Side-chain replacements in a nanobody against a DUF3211 protein

The target is a DUF3211 domain-containing protein from Sulfolobaceae.

Target sequence: MMVEEELLKPGEAQLKEMQPYIFDLIDQLNSILVQNEDLLTQNGLARRISVTLSIMTLHRYNPDIFMKEVWDDVLQILEELKKIPQVANQLNDLLADIEKLNELKKQSGI

Starting nanobody, numbered sequentially along its chain: EVQLLESGGGEVQPGGSLRLSCAASGFTVSRSFMSWYRQAPGKQREWVSYILPIGYTEYAESVKGRFTISRDNAKNTLYLQMSSLRAEDTAVYYCAKSKYGSRDPRDESDMDVWGQGTLVTVKP

A model of the two together, with the target as the first chain:
């Protein structure tokens, strides 16, 4: 039986390491949506977040597709959330996941 | 083969109720952006409701509070529960699946699979 690390291509270790942070990011963003649903609807963001969360969830097991096709939408939503004072103080865990995922993306070369 | 098959249409009195079903094959309903549309005689097809993989729903203003979209993951089936039906609800009802990567679940041009439709007639 081969050791799992010996089966990984360059950059694949970083991609595999992303997966728990992607799962947590989905959980954090869903929590923000649920906790602030009325406010986010009023600000026109609830639909955008719901669509993006659905796409994130569909790709949660495929970090390279996630980072290539979904990541820009995640970053755009973050920028919009930062503009809402009542939500901005709820973003610490989301920001931590985003920082770690950005680091891993750079290291993976994708 | 990807297919959608609607059922449950029929004639009903004003104020009545119907439940439409949309059986899907070749893909997973709970992982897809799913919608109901309707087309009244002589009118353009219009969006009625959608449900997203995460369970988020929206409704057209004309049906809000009277129609409920839902799904049964075990049966791979989409539903539209219609209540308090009115004459203006008379239409052929279609279920539809969005193509991958759609950013607006209400955009008819993003639908890539359609059922053949089921007729709902609300008597005058």
């Amino acid at each position: 039986m081969m050791v799992e690390e010996e089966l990984l291509k360059p950059g694949e270790a970083q991609l595999k390491e992303m997966q728990p942070y992607i799962f947590d990011l989905i959980d954090q963003l869903n929590s923000i949506l649920v906790q602030n649903e009325d406010l986010l609807t009023q600000n026109g963001l609830a639909r955008r977040i719901s669509v993006t969360l659905s796409i994130m969830t569909l790709h949660r097991y495929n970090p390279d597709i996630f980072m290539k096709e979904v990541w820009d939408d995640v970053l755009q939503i973050l920028e919009e959330l930062k503009k809402i004072p009542q939500v901005a103080n709820q973003l610490n865990d989301l920001l931590a996941d985003i920082e770690k995922l950005n680091e891993l993306k750079k290291q993976s070369g994708i | 083969e990807v297919q959608l098959l609607e059922s449950g249409g029929g004639e009903v009195q004003p104020g009545g109720s119907l439940r439409l079903s949309c059986a899907a094959s070749g893909f997973t309903v709970s992982r897809s952006f799913m919608s109901w549309y309707r087309q009244a005689p002589g009118k353009q097809r219009e969006w009625v409701s959608y449900i997203l993989p995460i369970g988020y729903t929206e409704y057209a203003e004309s049906v809000k509070g009277r129609f409920t979209i839902s799904r049964d993951n075990a049966k791979n089936t989409l539903y539209l529960q219609m209540s308090s039906l009115r004459a203006e609800d008379t239409a052929v009802y279609y279920c539809a699946k969005s193509k991958y990567g759609s950013r607006d679940p209400r955009d008819e041009s993003d639908m890539d699979v359609w059922g053949q439709g089921t007729l709902v007639t609300v008597k005058p």

Every structure and effect described here comes from computation, with nothing measured in a laboratory.

The first replacement, Phe33Ile, removes a CDR1 ring that rests against target Val51 and Ser54. The mutant shows greatly reduced predicted binding and has no reliable bound position. A smaller, branched side chain probably cannot cover this helical surface as the ring does.

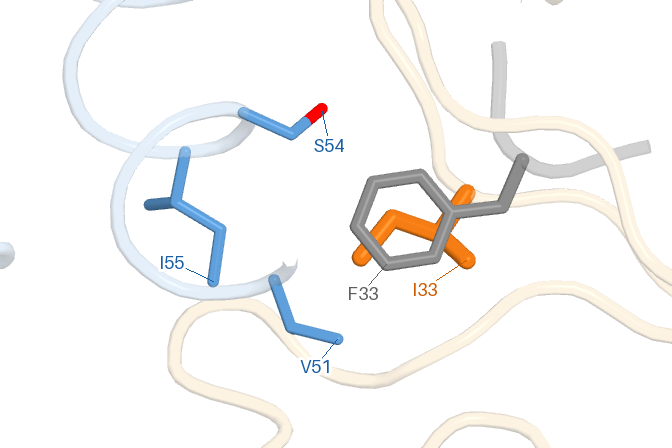
Phe33Ile, with the old side chain gray, the new one orange, and target Val51, Ser54 and Ile55 blue. Dashes in these pictures mark polar contacts in a single prediction; the text goes by what most predictions agree on, which may be fewer bonds.

Ser102Gly removes a CDR3 side chain that only grazes target Val51. Predicted affinity goes up, and this mutant becomes the parent. Glycine makes no lasting contact, but binder Phe33 now reaches target Ile55, while binder Tyr56 and Tyr100 lose target Ala46 and His59, respectively. Glycine's backbone freedom may let the loop settle more comfortably.

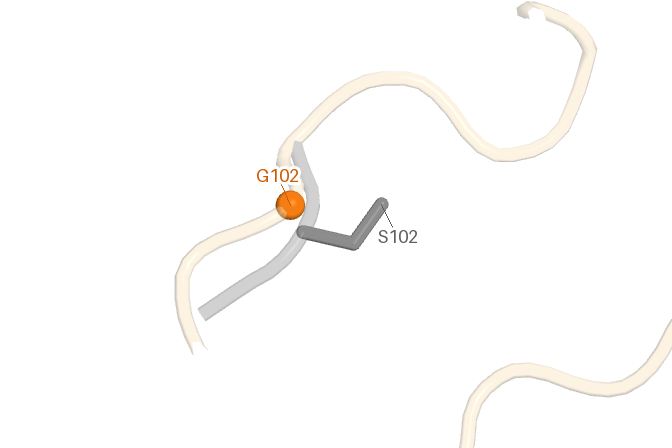
Ser102Gly, with no target residue near enough to draw.

Arg106Pro+Asp110Ser changes two CDR3 residues: Arg106 lies against the similarly charged target Arg47, and Asp110 has no consistent partner. Relative to the parent, the pair greatly weakens the modelled association. The model cannot place the mutant reliably; proline may distort the loop, or Asp110 may have been supporting it.

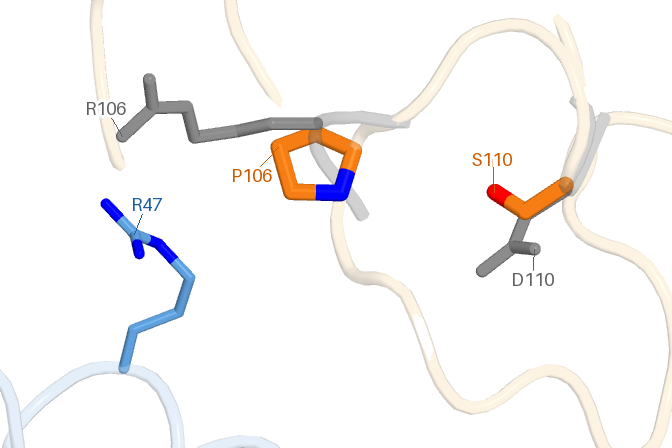
Arg106Pro+Asp110Ser overlaid on the parent's pose, beside target Arg47.

In Arg31Tyr+Ile54Thr, the original CDR1 arginine touches target Leu58, and the CDR2 isoleucine sits against target Ser50, Leu53 and Ser54. Here computed binding drops sharply, leaving the new contacts uncertain. Threonine's smaller nonpolar surface is a plausible cause, though either replacement could be responsible.

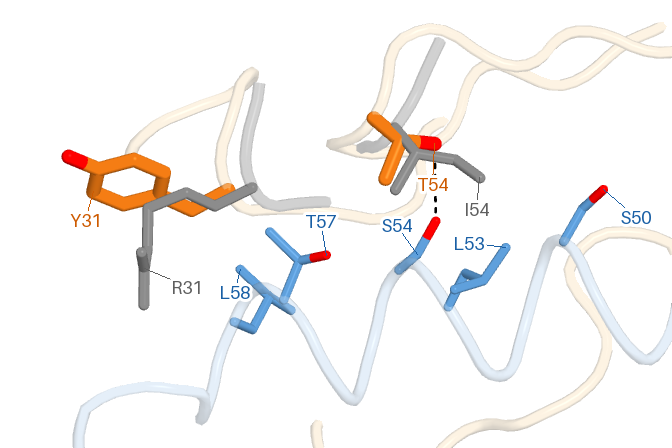
Arg31Tyr+Ile54Thr with target Ser50, Leu53, Ser54 and Leu58.

Arg103Tyr replaces a CDR3 arginine that leans on target Ile55, hydrogen-bonds to the backbone of target Glu69 and forms a salt bridge with target Asp73. This mutant shows much poorer predicted binding, with no dependable pose. Neutral tyrosine cannot form the salt bridge, which likely contributes.

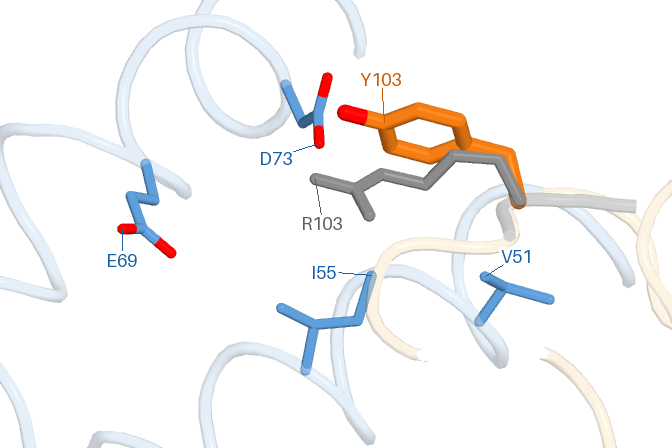
Arg103Tyr with target Val51, Ile55, Glu69 and Asp73.

Tyr50Phe+Leu52Ser alters CDR2, where Tyr50 brushes target Arg47 and Leu52 covers target Ser50 and Val51. Expected affinity is far down, and the bound arrangement is unresolved. Losing leucine's hydrophobic bulk may matter more than losing tyrosine's hydroxyl, but the pair does not separate them.

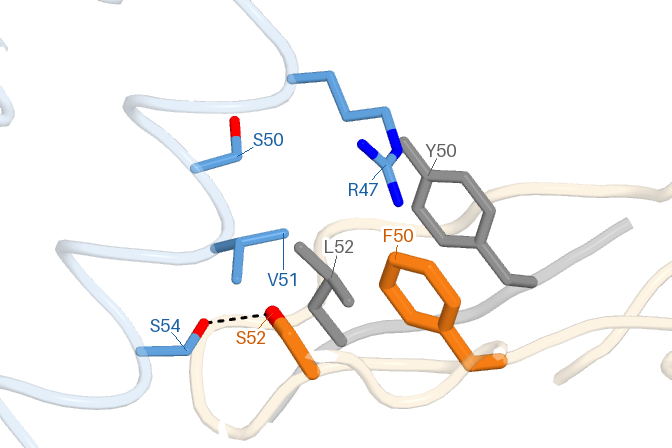
Tyr50Phe+Leu52Ser with target Arg47, Ser50, Val51 and Ser54.

Ser98Asp+Gly102Ser changes two CDR3 residues without stable target contacts. Compared with the parent, the modelled association is much weaker. Asp98 finds no partner, and the restored Ser102 skims target Val51 and Ile55. Binder Phe33 and Arg103 both lose target Ile55, and binder Pro53 loses target Leu58, suggesting that peripheral residues can influence how the loops sit.

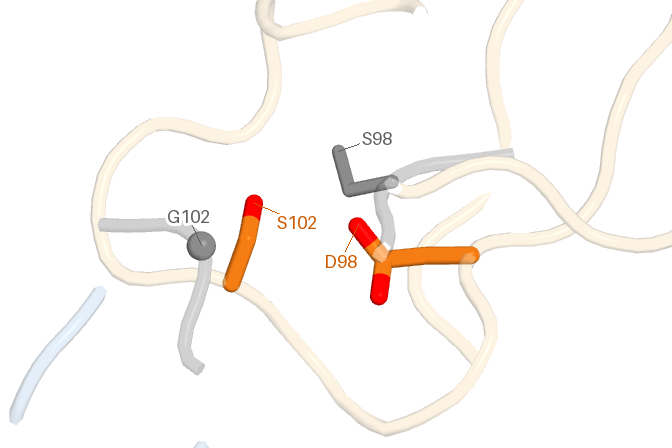
Ser98Asp+Gly102Ser, with no target residue near enough to draw.

Ile54His puts a polar ring where isoleucine meets target Ser50, Leu53 and Ser54. Here the replacement lowers predicted binding steeply. Histidine keeps those neighbors and even adds a hydrogen bond to target Ser54, so the contacts alone do not explain the loss. Burying a polar ring may cost more than the bond returns.

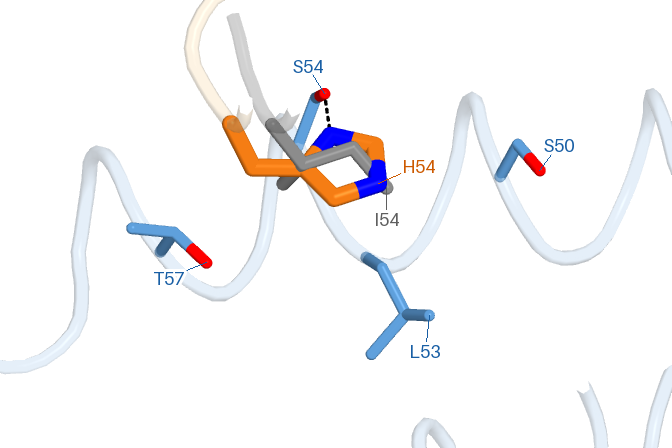
Ile54His with target Ser50, Leu53, Ser54 and Thr57.

Arg31Glu+Arg106Ile replaces the arginines touching target Leu58 and Arg47, respectively. The mutant shows improved predicted binding and becomes the parent, retaining Gly102. Both new side chains keep those contacts, and binder Tyr56 regains target Ala46. Reduced repulsion is a likely reason: position 106 no longer holds a positive charge beside target Arg47, and Arg31 lies near target Arg60 in the starting model. Neither replacement can be credited alone.

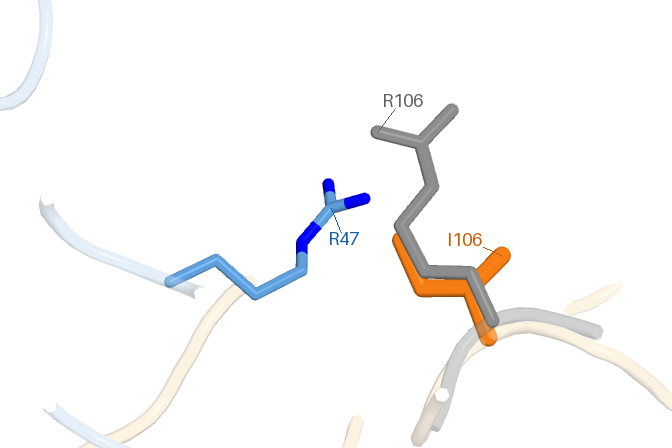
Arg106Ile beside target Arg47.

Ile54Phe+Glu58Tyr enlarges the residue on target Ser50, Leu53 and Ser54 and removes the CDR2 glutamate paired with target Arg47. Computed affinity is sharply down, and no trustworthy complex emerges. Crowding by the ring, loss of the salt bridge, or both could account for it.

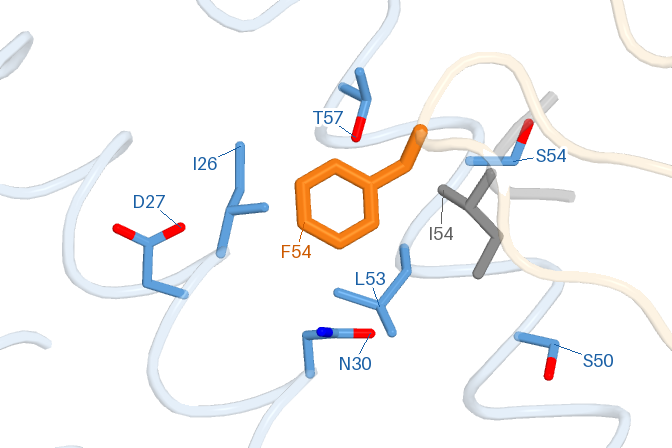
Ile54Phe with nearby target residues, including Ile26, Asn30, Leu53 and Ser54.

In Phe33Leu+Tyr50Arg, the outgoing phenylalanine spans target Val51, Ser54 and Ile55, while the tyrosine just reaches target Arg47. Against the parent, the pair severely weakens the predicted association. Its contacts are uncertain, but leucine may underfill the ring's space, and the added arginine may repel target Arg47.

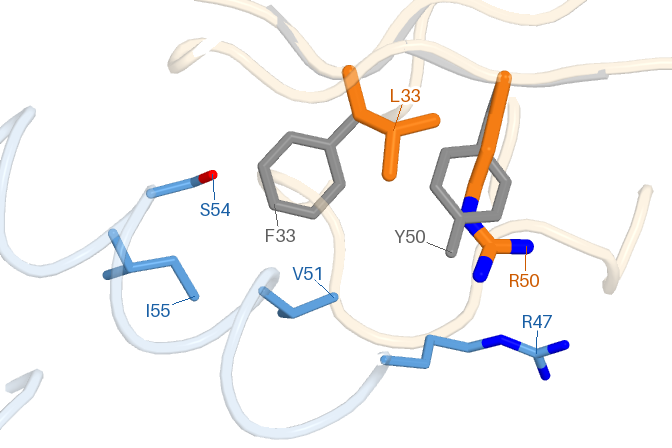
Phe33Leu+Tyr50Arg overlaid on the parent's pose, with target Arg47, Val51, Ser54 and Ile55.

Gly102Phe+Pro105Tyr brings two aromatic rings into CDR3, where glycine lightly touches target Ile55 and proline rests on target Arg47 and Val51. Here modelled binding falls heavily, without a settled pose. The loop may lack room for the rings or depend on the backbone shapes that glycine and proline allow.

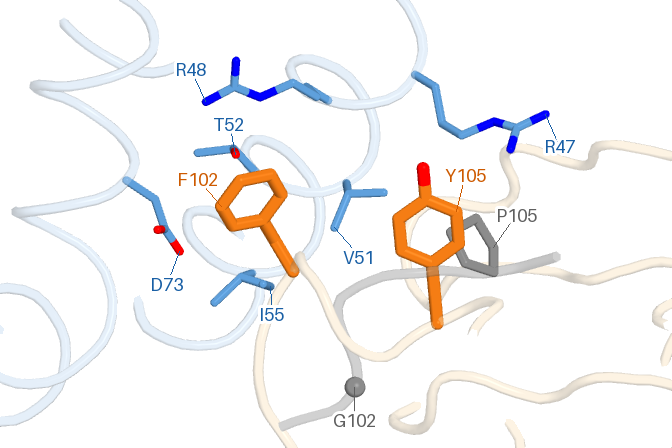
Gly102Phe+Pro105Tyr with target residues including Arg47, Val51, Ile55 and Asp73.

Arg103His shortens the side chain that reaches target Ile55, Glu69 and Asp73. The mutant shows far lower predicted binding. Histidine merely brushes target Val51, and binder Phe33, Pro53 and Tyr56 lose target Ile55, Leu58 and Ala46, respectively. Arginine's reach and charge appear to steady the wider interface.

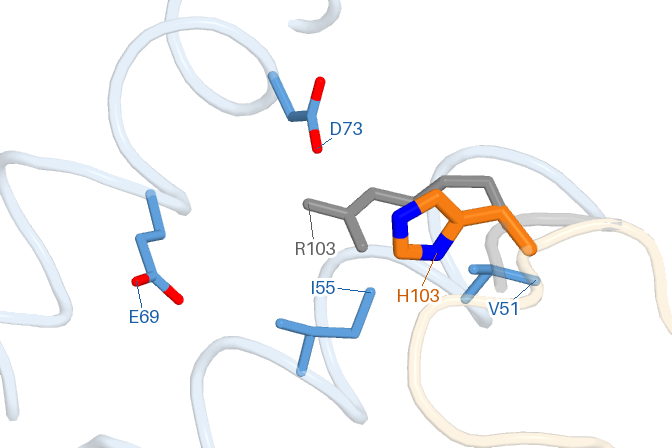
Arg103His with target Val51, Ile55, Glu69 and Asp73.

Ile54Tyr+Arg103Asp changes both the isoleucine on target Leu53 and the arginine paired with target Asp73. Expected affinity is down by a wide margin, and the placement is unreliable. Aspartate probably repels the acidic patch, while tyrosine may be too bulky for its site.

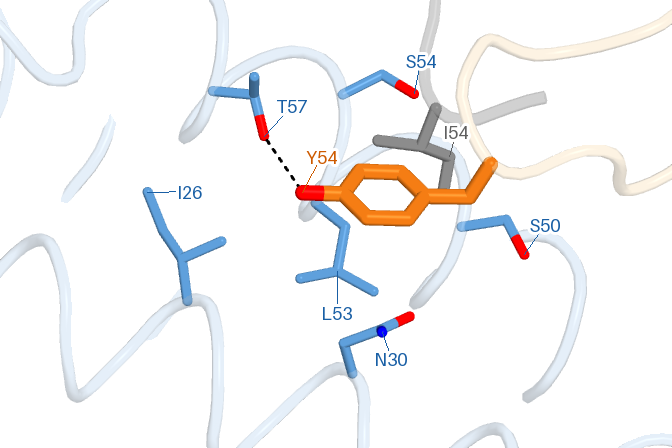
Ile54Tyr with target residues including Ser50, Leu53, Ser54 and Thr57.

Arg103Leu puts a purely nonpolar side chain where arginine engages target Ile55, Glu69 and Asp73. Relative to the parent, it greatly weakens the computed association, giving no clear pose. Leucine can supply neither the hydrogen bond nor the salt bridge, so hydrophobicity alone seems insufficient.

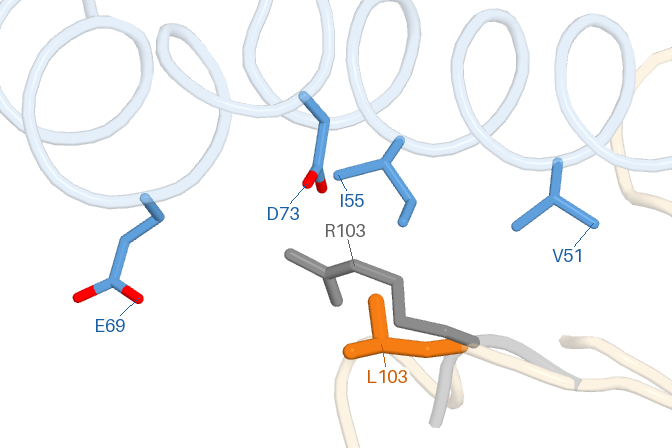
Arg103Leu with target Val51, Ile55, Glu69 and Asp73.

Phe33Leu+Ile54Val trims two side chains lying along the target helix between Ser50 and Ile55. Here the pair lowers predicted binding drastically, and new contacts cannot be assigned. Both replacements are conservative, yet together they may leave gaps in a closely fitted surface.

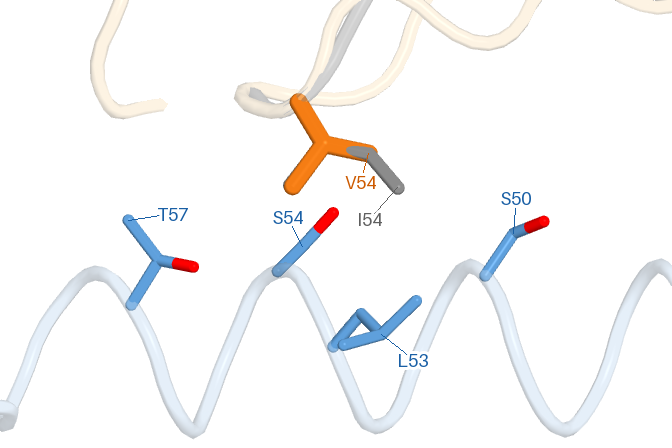
Ile54Val overlaid on the parent's pose, with target Ser50, Leu53, Ser54 and Thr57.

Ile54Tyr+Pro105Arg replaces the isoleucine against target Ser50, Leu53 and Ser54 and the proline against target Arg47 and Val51. Modelled affinity is steeply down, with no convincing bound arrangement. Tyrosine may crowd the helix, and arginine may reshape CDR3 or repel target Arg47.

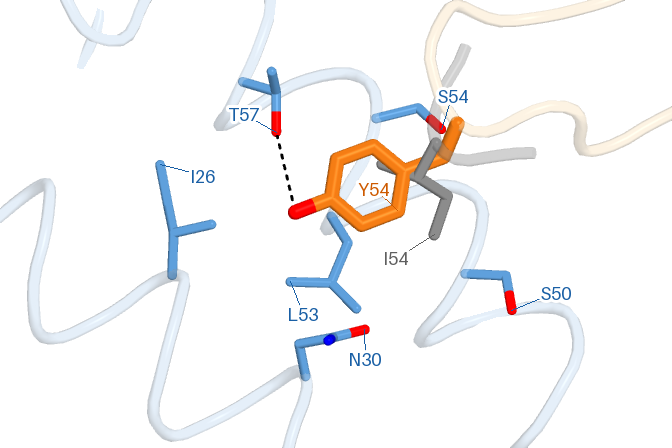
Ile54Tyr with target residues including Ile26, Asn30, Ser50 and Leu53.

Arg103Leu+Asp110Thr removes the arginine bridging to target Asp73, along with an aspartate that has no regular target partner. The predicted association is far weaker than the parent's, and the pose is uncertain. Arg103Leu is costly by itself and probably explains this, with no sign of rescue by threonine.

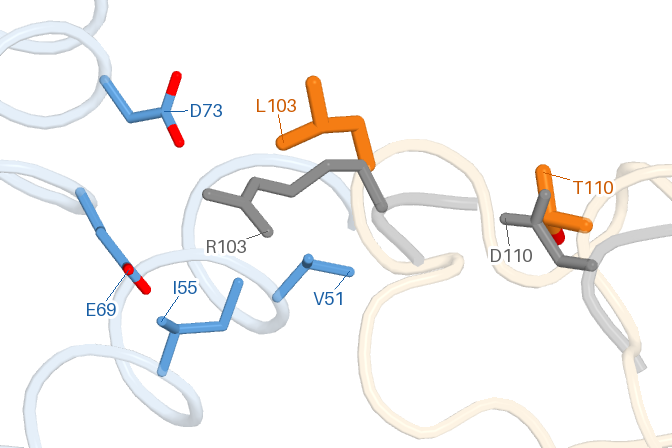
Arg103Leu+Asp110Thr with target Val51, Ile55, Glu69 and Asp73.

The best design overall is Arg31Glu+Ser102Gly+Arg106Ile, which has a confidently modelled interface and is predicted to bind far better than the starting nanobody.

Final sequence: EVQLLESGGGEVQPGGSLRLSCAASGFTVSESFMSWYRQAPGKQREWVSYILPIGYTEYAESVKGRFTISRDNAKNTLYLQMSSLRAEDTAVYYCAKSKYGGRDPIDESDMDVWGQGTLVTVKP

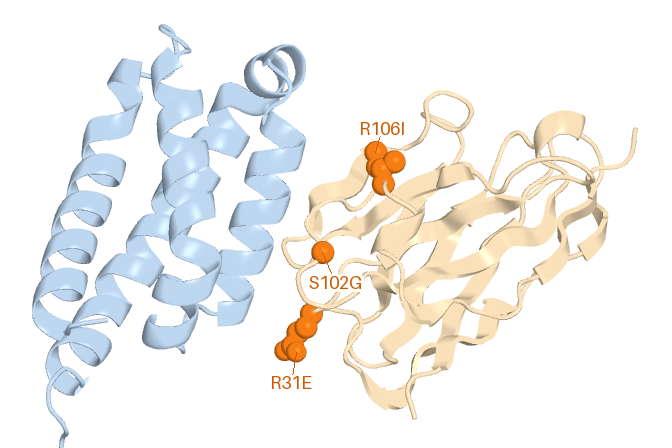
The final complex, with the target pale blue, the binder pale orange and the side chains that differ from the start as orange spheres.

Against this target, the predictions favor closely fitted nonpolar side chains along the helix from Ala46 to Leu58, supplied by binder Phe33, Leu52, Pro53, Ile54, Tyr56 and Pro105. Single replacements support an aromatic ring at 33 and isoleucine at 54. The evidence for Leu52 and Pro105 comes only from pairs, and Pro53 and Tyr56 are untested.

Around that core, they favor complementary charge, most clearly a long, positive arginine at binder position 103 to reach target Asp73 and the Glu69 backbone. Binder Glu58 pairs with target Arg47, and the untested binder Tyr100 meets target His59 and Glu69. The models also prefer glycine at 102, and glutamate at 31 together with isoleucine at 106. They argue against shrinking the core side chains, placing polar or aromatic groups at 54, replacing Arg103, or bringing positive charge close to target Arg47.